# Side-chain substitutions in a minibinder against a Campylobacterota cytochrome c

This site on cytochrome c from Campylobacterota posed a mixed chemical problem. Its helices presented aromatic and aliphatic groups among lysines, acids and amides, while its loops exposed polar backbone. A binder had to cover the nonpolar surface while compensating the polar groups for any water it displaced.

Target sequence: MNKIATITMATLLGLATLTTTATAADSINKGQKIFTKKLKGACGFSGVKFAASFKQAEWEAIHKAGKMEEEVKKLCPNLQEWKAKWDTSLYMFGYEYGKDSGNEPAC

Starting binder sequence: NPPLSEGSDEEERALFDALYAFKVAVSRGAPASTVRRLGRDLQRAHRRFYPNDPEATRAFNAKVDAPVREMERAQ

Structure prediction before any mutation:
Amino acid sequence: MNKIATITMATLLGLATLTTTATAADSINKGQKIFTKKLKGACGFSGVKFAASFKQAEWEAIHKAGKMEEEVKKLCPNLQEWKAKWDTSLYMFGYEYGKDSGNEPAC
Amino acid sequence: NPPLSEGSDEEERALFDALYAFKVAVSRGAPASTVRRLGRDLQRAHRRFYPNDPEATRAFNAKVDAPVREMERAQ
Repeated sequence: MNKIATITMATLLGLATLTTTATAADSINKGQKIFTKKLKGACGFSGVKFAASFKQAEWEAIHKAGKMEEEVKKLCPNLQEWKAKWDTSLYMFGYEYGKDSGNEPAC
Repeated sequence: NPPLSEGSDEEERALFDALYAFKVAVSRGAPASTVRRLGRDLQRAHRRFYPNDPEATRAFNAKVDAPVREMERAQ
């Protein structure tokens, strides 16, 4: 079973190497803070649950299609305010901790 | 079985701050003692945000412990 150690290393190294550039890490952290400060009150759920709403590929498709506001307002129908400058950071936060990311804190 | 209780906004922020610090330290090859300390901080923050889920605690602790042990072997 020598592949168990490899899988464990690859899983966490993949997390670390995929998301740990200073710019990416800064954007992920900013997205989490924007969610808590601006969205959580209207959404009624935690940032953990927000990110877990979609798989990583789904977050990417939403962001590439320019549909972040639309999809987030479906999750949070009471959300009134949206600023275009939140888009990338919220996307990066959702992507990093997405449902199938292996990084989700809820495990 | 009680429903999963999530902690406060402050506990959630502490969880994500600890997660970020741990991931950066592992990524940059920080000293193993630093990675171990940040891993313990992360595990503590996770347990505070999810205090009523021992299965999730065990699973998360194992996810954190694995890279700490690997860093210790490498250094």

No experimental data stand behind the structures or binding outcomes described here; all are predictions.

The 75-residue binder began with most of its contacts on helix 1. There, F16 lay against a largely hydrophobic target patch, E12 hydrogen-bonded to target backbone, and D9 and K23 formed salt bridges with target K40 and E96, respectively. Each variant was compared with the current lead, initially this starting design.

## E6P and V26L

The binder was changed by E6P and V26L, and what followed for predicted binding was severe impairment. Binder E6, in a loop, had hydrogen-bonded to target S46 and rested against target K49, whereas V26 on helix 1 had no stable contact. The variant could not be placed confidently on the target. Proline removes the carboxylate and restricts the backbone, making E6P the likelier cause, though it was not tested alone. Neither substitution was kept.

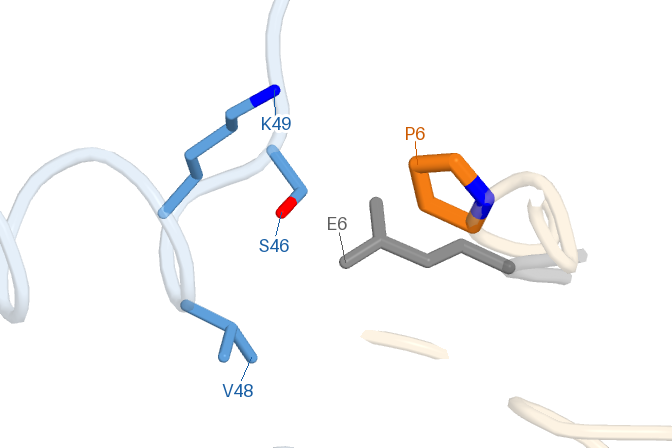
E6P is shown near target S46, V48 and K49, with the old side chain gray, the new one orange and target residues blue. These views use one predicted model apiece and draw its polar contacts as dashes; the description keeps to bonds found in a majority of the models.

## F60Y

Variant F60Y was predicted to be affinity-enhancing. On binder helix 3, F60 had only grazed target P105 and C107, while tyrosine packed against both. The hydroxyl lengthens the side chain without sacrificing the ring, which probably helped it reach this loop. The variant became the current lead.

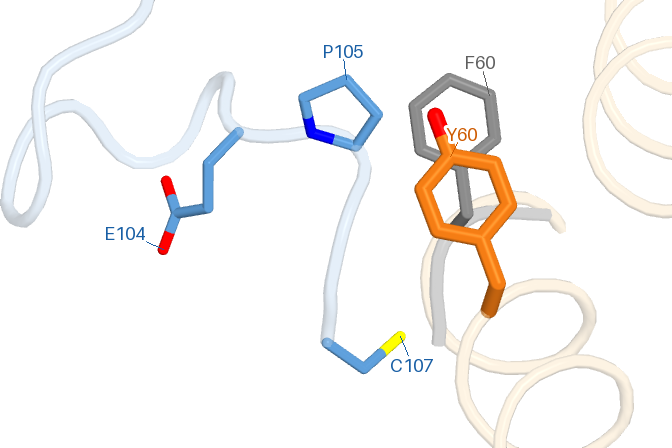
F60Y is shown beside target E104, P105 and C107.

## E12Q

With E12Q in the binder, engagement with the target was expected to be greatly impaired. Binder E12 on helix 1 had hydrogen-bonded to the backbone of target G47 and V48; the variant gave no reliable bound arrangement. Backbone NH groups at the start of a helix suit a carboxylate, so a neutral amide of similar size was plausibly a poor replacement. E12 stayed.

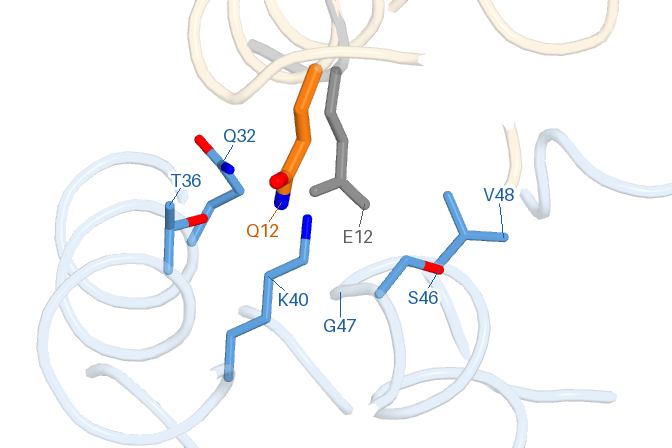
E12Q is overlaid on the earlier pose, near target K40, S46, G47 and V48.

## F16Y

Versus the current lead, F16Y was predicted to bind worse. Both rings, projecting from binder helix 1, contacted target Q32, V48, F93, Y97 and P105, although binder K23 lost a contact with target L15. The unchanged partners do not explain the result, but burying a hydroxyl in this mostly nonpolar patch may have been costly. F16 was retained.

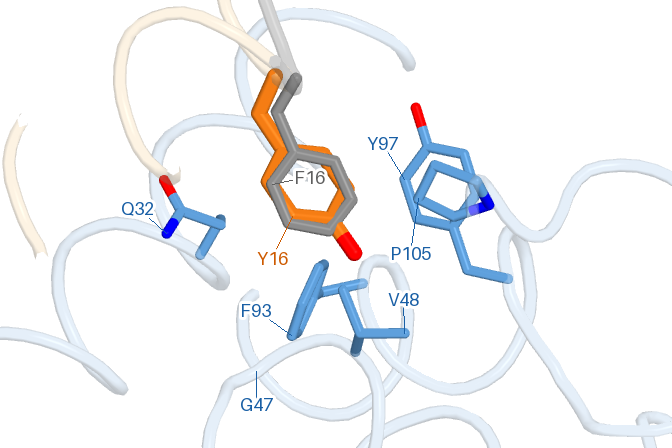
F16Y is shown among target Q32, V48, F93, Y97 and P105.

## K23M

What K23M did to modelled binding was reduce it. In the current lead's model, K23 on helix 1 lay against target L15; methionine met target A25 and I28 instead, and the binder shifted. Binder E6 and Y20 gained contacts, but binder L15 and F16 lost their packing with target P105, and H46 its hydrogen bond to that residue's backbone. Those losses apparently outweighed the gains, and K23 stayed.

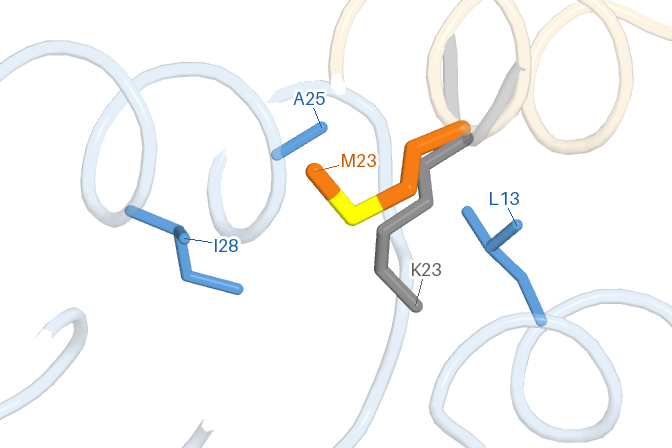
K23M is shown near target L13, A25 and I28, with the old binder overlaid on the new pose.

## R13N

Here R13N raised predicted binding. Binder R13 on helix 1 had lain against target K33, placing two positive charges together. Asparagine kept that contact and hydrogen-bonded to target Q32 and T36, while binder D17 gained a salt bridge with target K33. Relief of repulsion and the new polar bonds probably both contributed. R13N joined F60Y in the current lead.

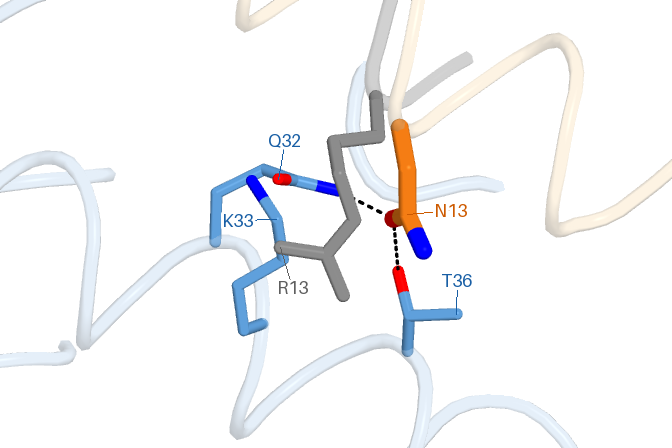
R13N is shown with target Q32, K33 and T36.

## L15F and F49N

The binder was changed by L15F and F49N, and the computed consequence was a large impairment of binding. Position 15 on helix 1 still contacted target P105, while position 49 on helix 2 lost its faint contact with target S46 and V48. Hydrogen bonds also disappeared from binder E6, E12 and H46 to target S46, V48 and P105, respectively. Either substitution could have disturbed the fit of these neighbors, and neither was kept.

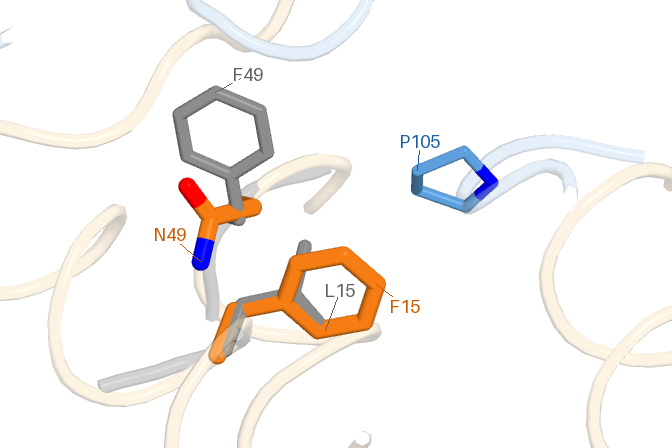
L15F and F49N are shown with target P105, the old binder overlaid on the new pose.

## N13L

Variant N13L was classed as affinity-lowering in the prediction. Leucine at this helix 1 position touched target K33 and T36, but could not reproduce asparagine's hydrogen bonds to target Q32 and T36. Since both residues are neutral, asparagine seemed to offer more than the removal of a positive charge. N13 remained.

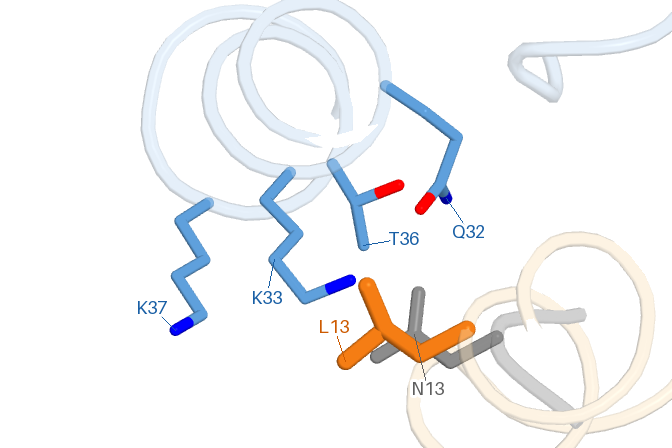
N13L is shown beside target Q32, K33, T36 and K37.

## L19H and Y60L

When the binder took on L19H and Y60L, its predicted engagement was greatly impaired. On helix 1, L19 had contacted target Y97 and P105; histidine kept Y97 but exchanged P105 for N103. On helix 3, L60 made no lasting contact where tyrosine had met target P105 and C107. Binder H46 and K63 also lost contacts with this loop, suggesting a general loosening there. Both substitutions were dropped.

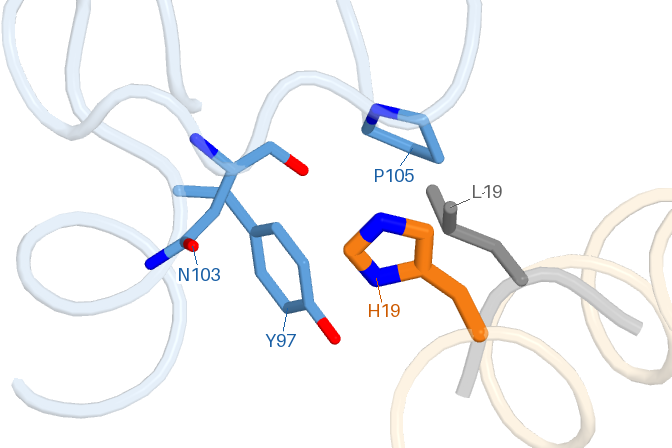
L19H is shown near target Y97, N103 and P105.

## N13H

Against the current lead, N13H bound worse in the model. Histidine on helix 1 retained the hydrogen bond to target Q32 and the contact with K33, but lost the bond to T36. The salt bridge from binder D17 to target K33 also disappeared. Polarity alone was apparently insufficient, with the compact amide fitting better than the ring. N13 was kept.

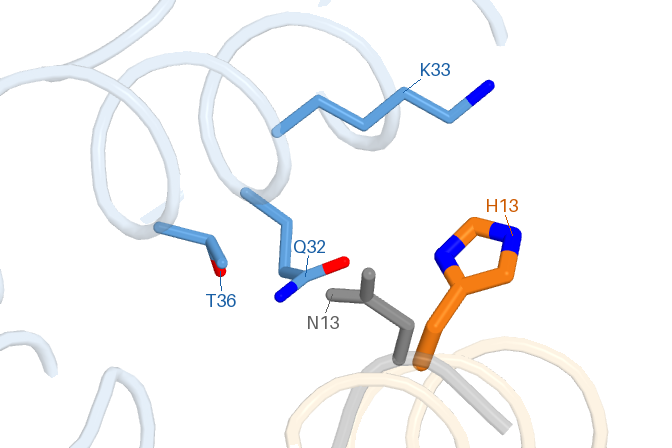
N13H is shown with target Q32, K33 and T36.

## Y60L

The effect of Y60L alone was to reduce predicted binding. Leucine on helix 3 gave up tyrosine's contacts with target P105 and C107, presumably for lack of reach. Binder F16 also left target P105, and binder K63 lost its hydrogen bond to the target G102 backbone. The penalty was smaller than with L19H included, implying that histidine had added harm of its own. Y60 stayed.

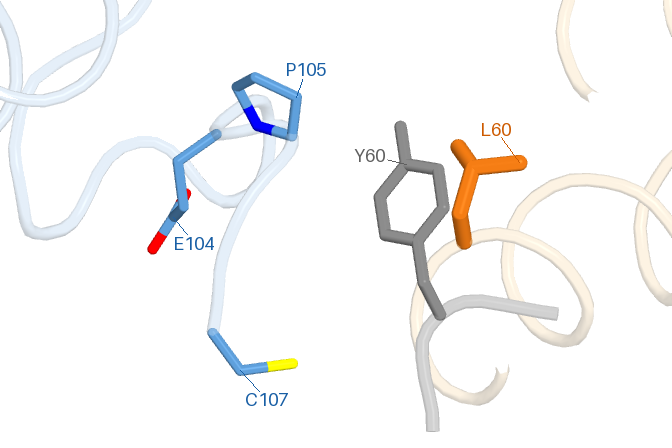
Y60L is shown beside target E104, P105 and C107.

## L15I and F49P

Here L15I and F49P lowered computed binding. Binder I15 on helix 1 preserved the contact with target P105, while position 49 went from brushing target S46 and V48 to resting on A106. The binder shifted, gaining contacts through Y20 and S27, but E6 and E12 lost interactions with target S46, and E12 its salt bridge with target K40. Proline may have distorted helix 2, although its effect was not isolated. The pair was discarded.

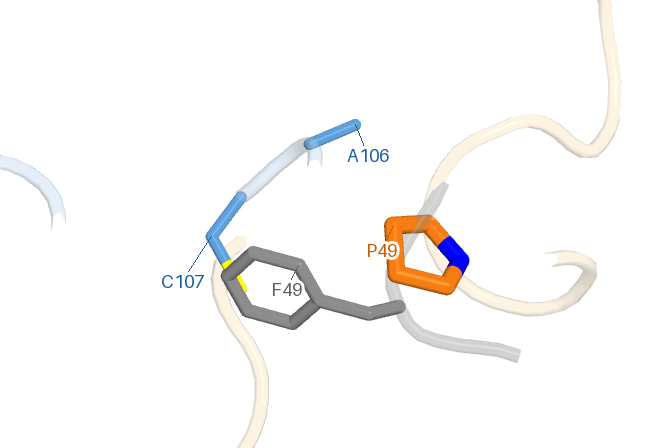
F49P is shown near target A106 and C107, with the old binder overlaid on the new pose.

## V24K and V26L

The binder was changed by V24K and V26L, and what followed was enhanced predicted binding. Neither helix 1 valine had made a persistent target contact. K24 reached target A22 and A25 and formed a salt bridge with target D26, while binder L26 remained out of contact. Binder E6, Y20 and Y50 gained packing too.

Lysine suits such a surface because its methylenes can cover alanines while its tip meets an acid. That makes V24K the likelier contributor, though neither substitution was tested alone. Both entered the current lead.

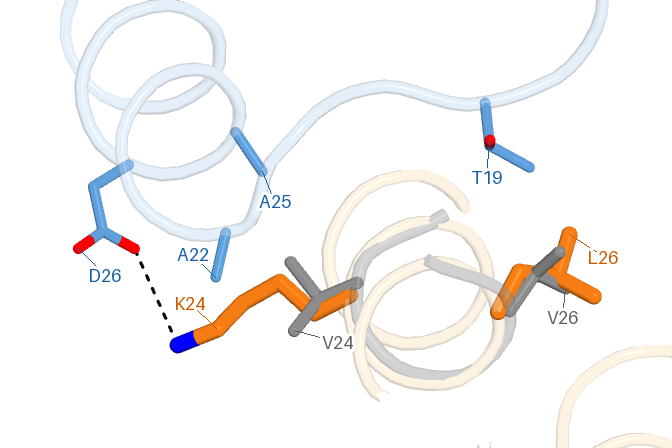
V24K and V26L are shown with target A22, A25 and D26, the old binder overlaid on the new pose.

## F16V and A56L

The variant with F16V and A56L was predicted to be strongly affinity-lowering. Valine on helix 1 kept target Q32 and Y97 but no longer reached V48, F93 or P105. On helix 3, A56 had skimmed target C107, whereas leucine lay against A106. An underfilled hydrophobic patch is the simplest inference, though A56L may have contributed. Neither was carried forward.

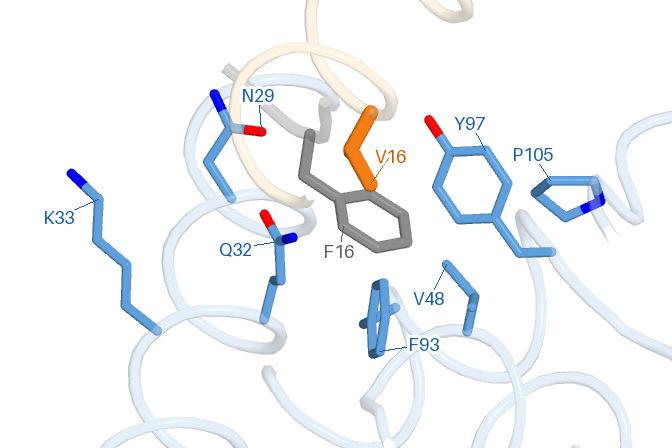
F16V is shown among target Q32, V48, F93, Y97 and P105.

## E12H and F16V

With E12H and F16V, the binder's engagement was expected to be severely impaired. No trustworthy complex emerged, so new contacts could not be assigned. Helix 1 had lost both the carboxylate that met target K40 and the G47 and V48 backbone, and the ring that covered the adjacent patch. Earlier variants suggested that either loss could matter. The current lead was unchanged.

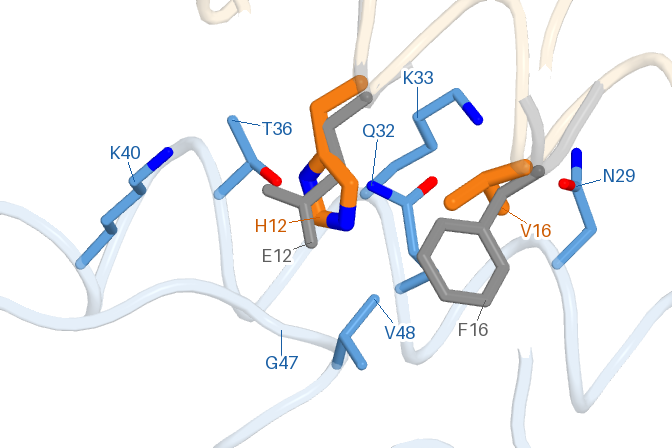
E12H and F16V are overlaid on the earlier pose, near target Q32, K40, G47 and V48.

## Y60V

Versus the current lead, Y60V was predicted to bind far worse. Tyrosine on helix 3 had rested on target P105, while valine found no steady partner. Binder K63 also switched its backbone hydrogen bond from target G102 to C107. Valine is short and a poor helix former, and both properties may have counted against it. Y60 was retained.

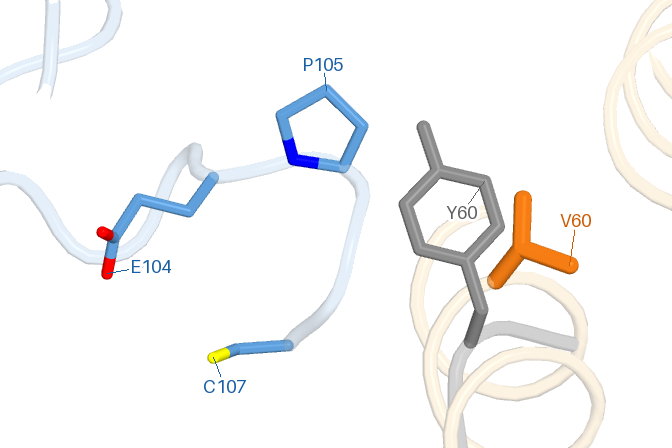
Y60V is shown beside target E104, P105 and C107.

## The design with R13N, V24K, V26L and F60Y

The best design overall carried these four substitutions. It was predicted to bind far better than the start, with a confidently modelled interface.

Final binder sequence: NPPLSEGSDEEENALFDALYAFKKALSRGAPASTVRRLGRDLQRAHRRFYPNDPEATRAYNAKVDAPVREMERAQ

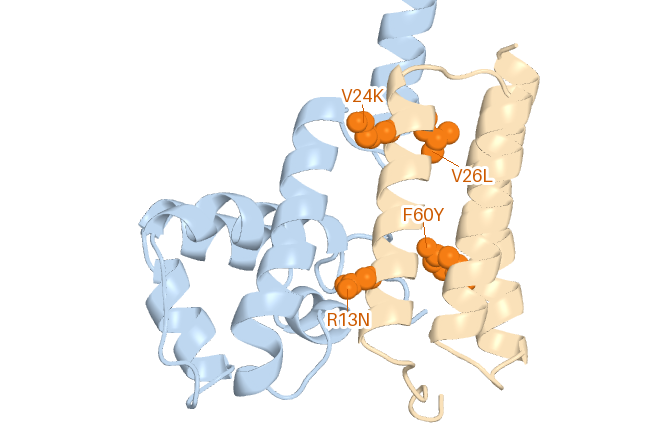
The final complex is shown with the target pale blue, the binder pale orange and the side chains that differ from the start as orange spheres.

## What this target wants from a binder

On binder helix 1, the predictions favored a carboxylate at position 12 for the target G47 and V48 backbone, and phenylalanine at 16 for the hydrophobic patch, flanked by leucines at 15 and 19. They preferred a small amide at 13, bonding to target Q32 and T36, and lysine over methionine at 23. Lysine at 24, facing target D26, was favored in combination with V26L.

Along the target loop around P105, the models favored tyrosine at binder position 60, accompanied by backbone hydrogen bonds from binder H46 and K63. The same added hydroxyl thus helped beside this loop and hurt at position 16.

The predictions argued against neutralizing binder E12, placing arginine, leucine or histidine at 13, or putting a shorter aliphatic residue at 60. Valine at 16, histidine at 19 and proline at 6 or 49 also looked unfavorable, although that evidence came only from paired substitutions.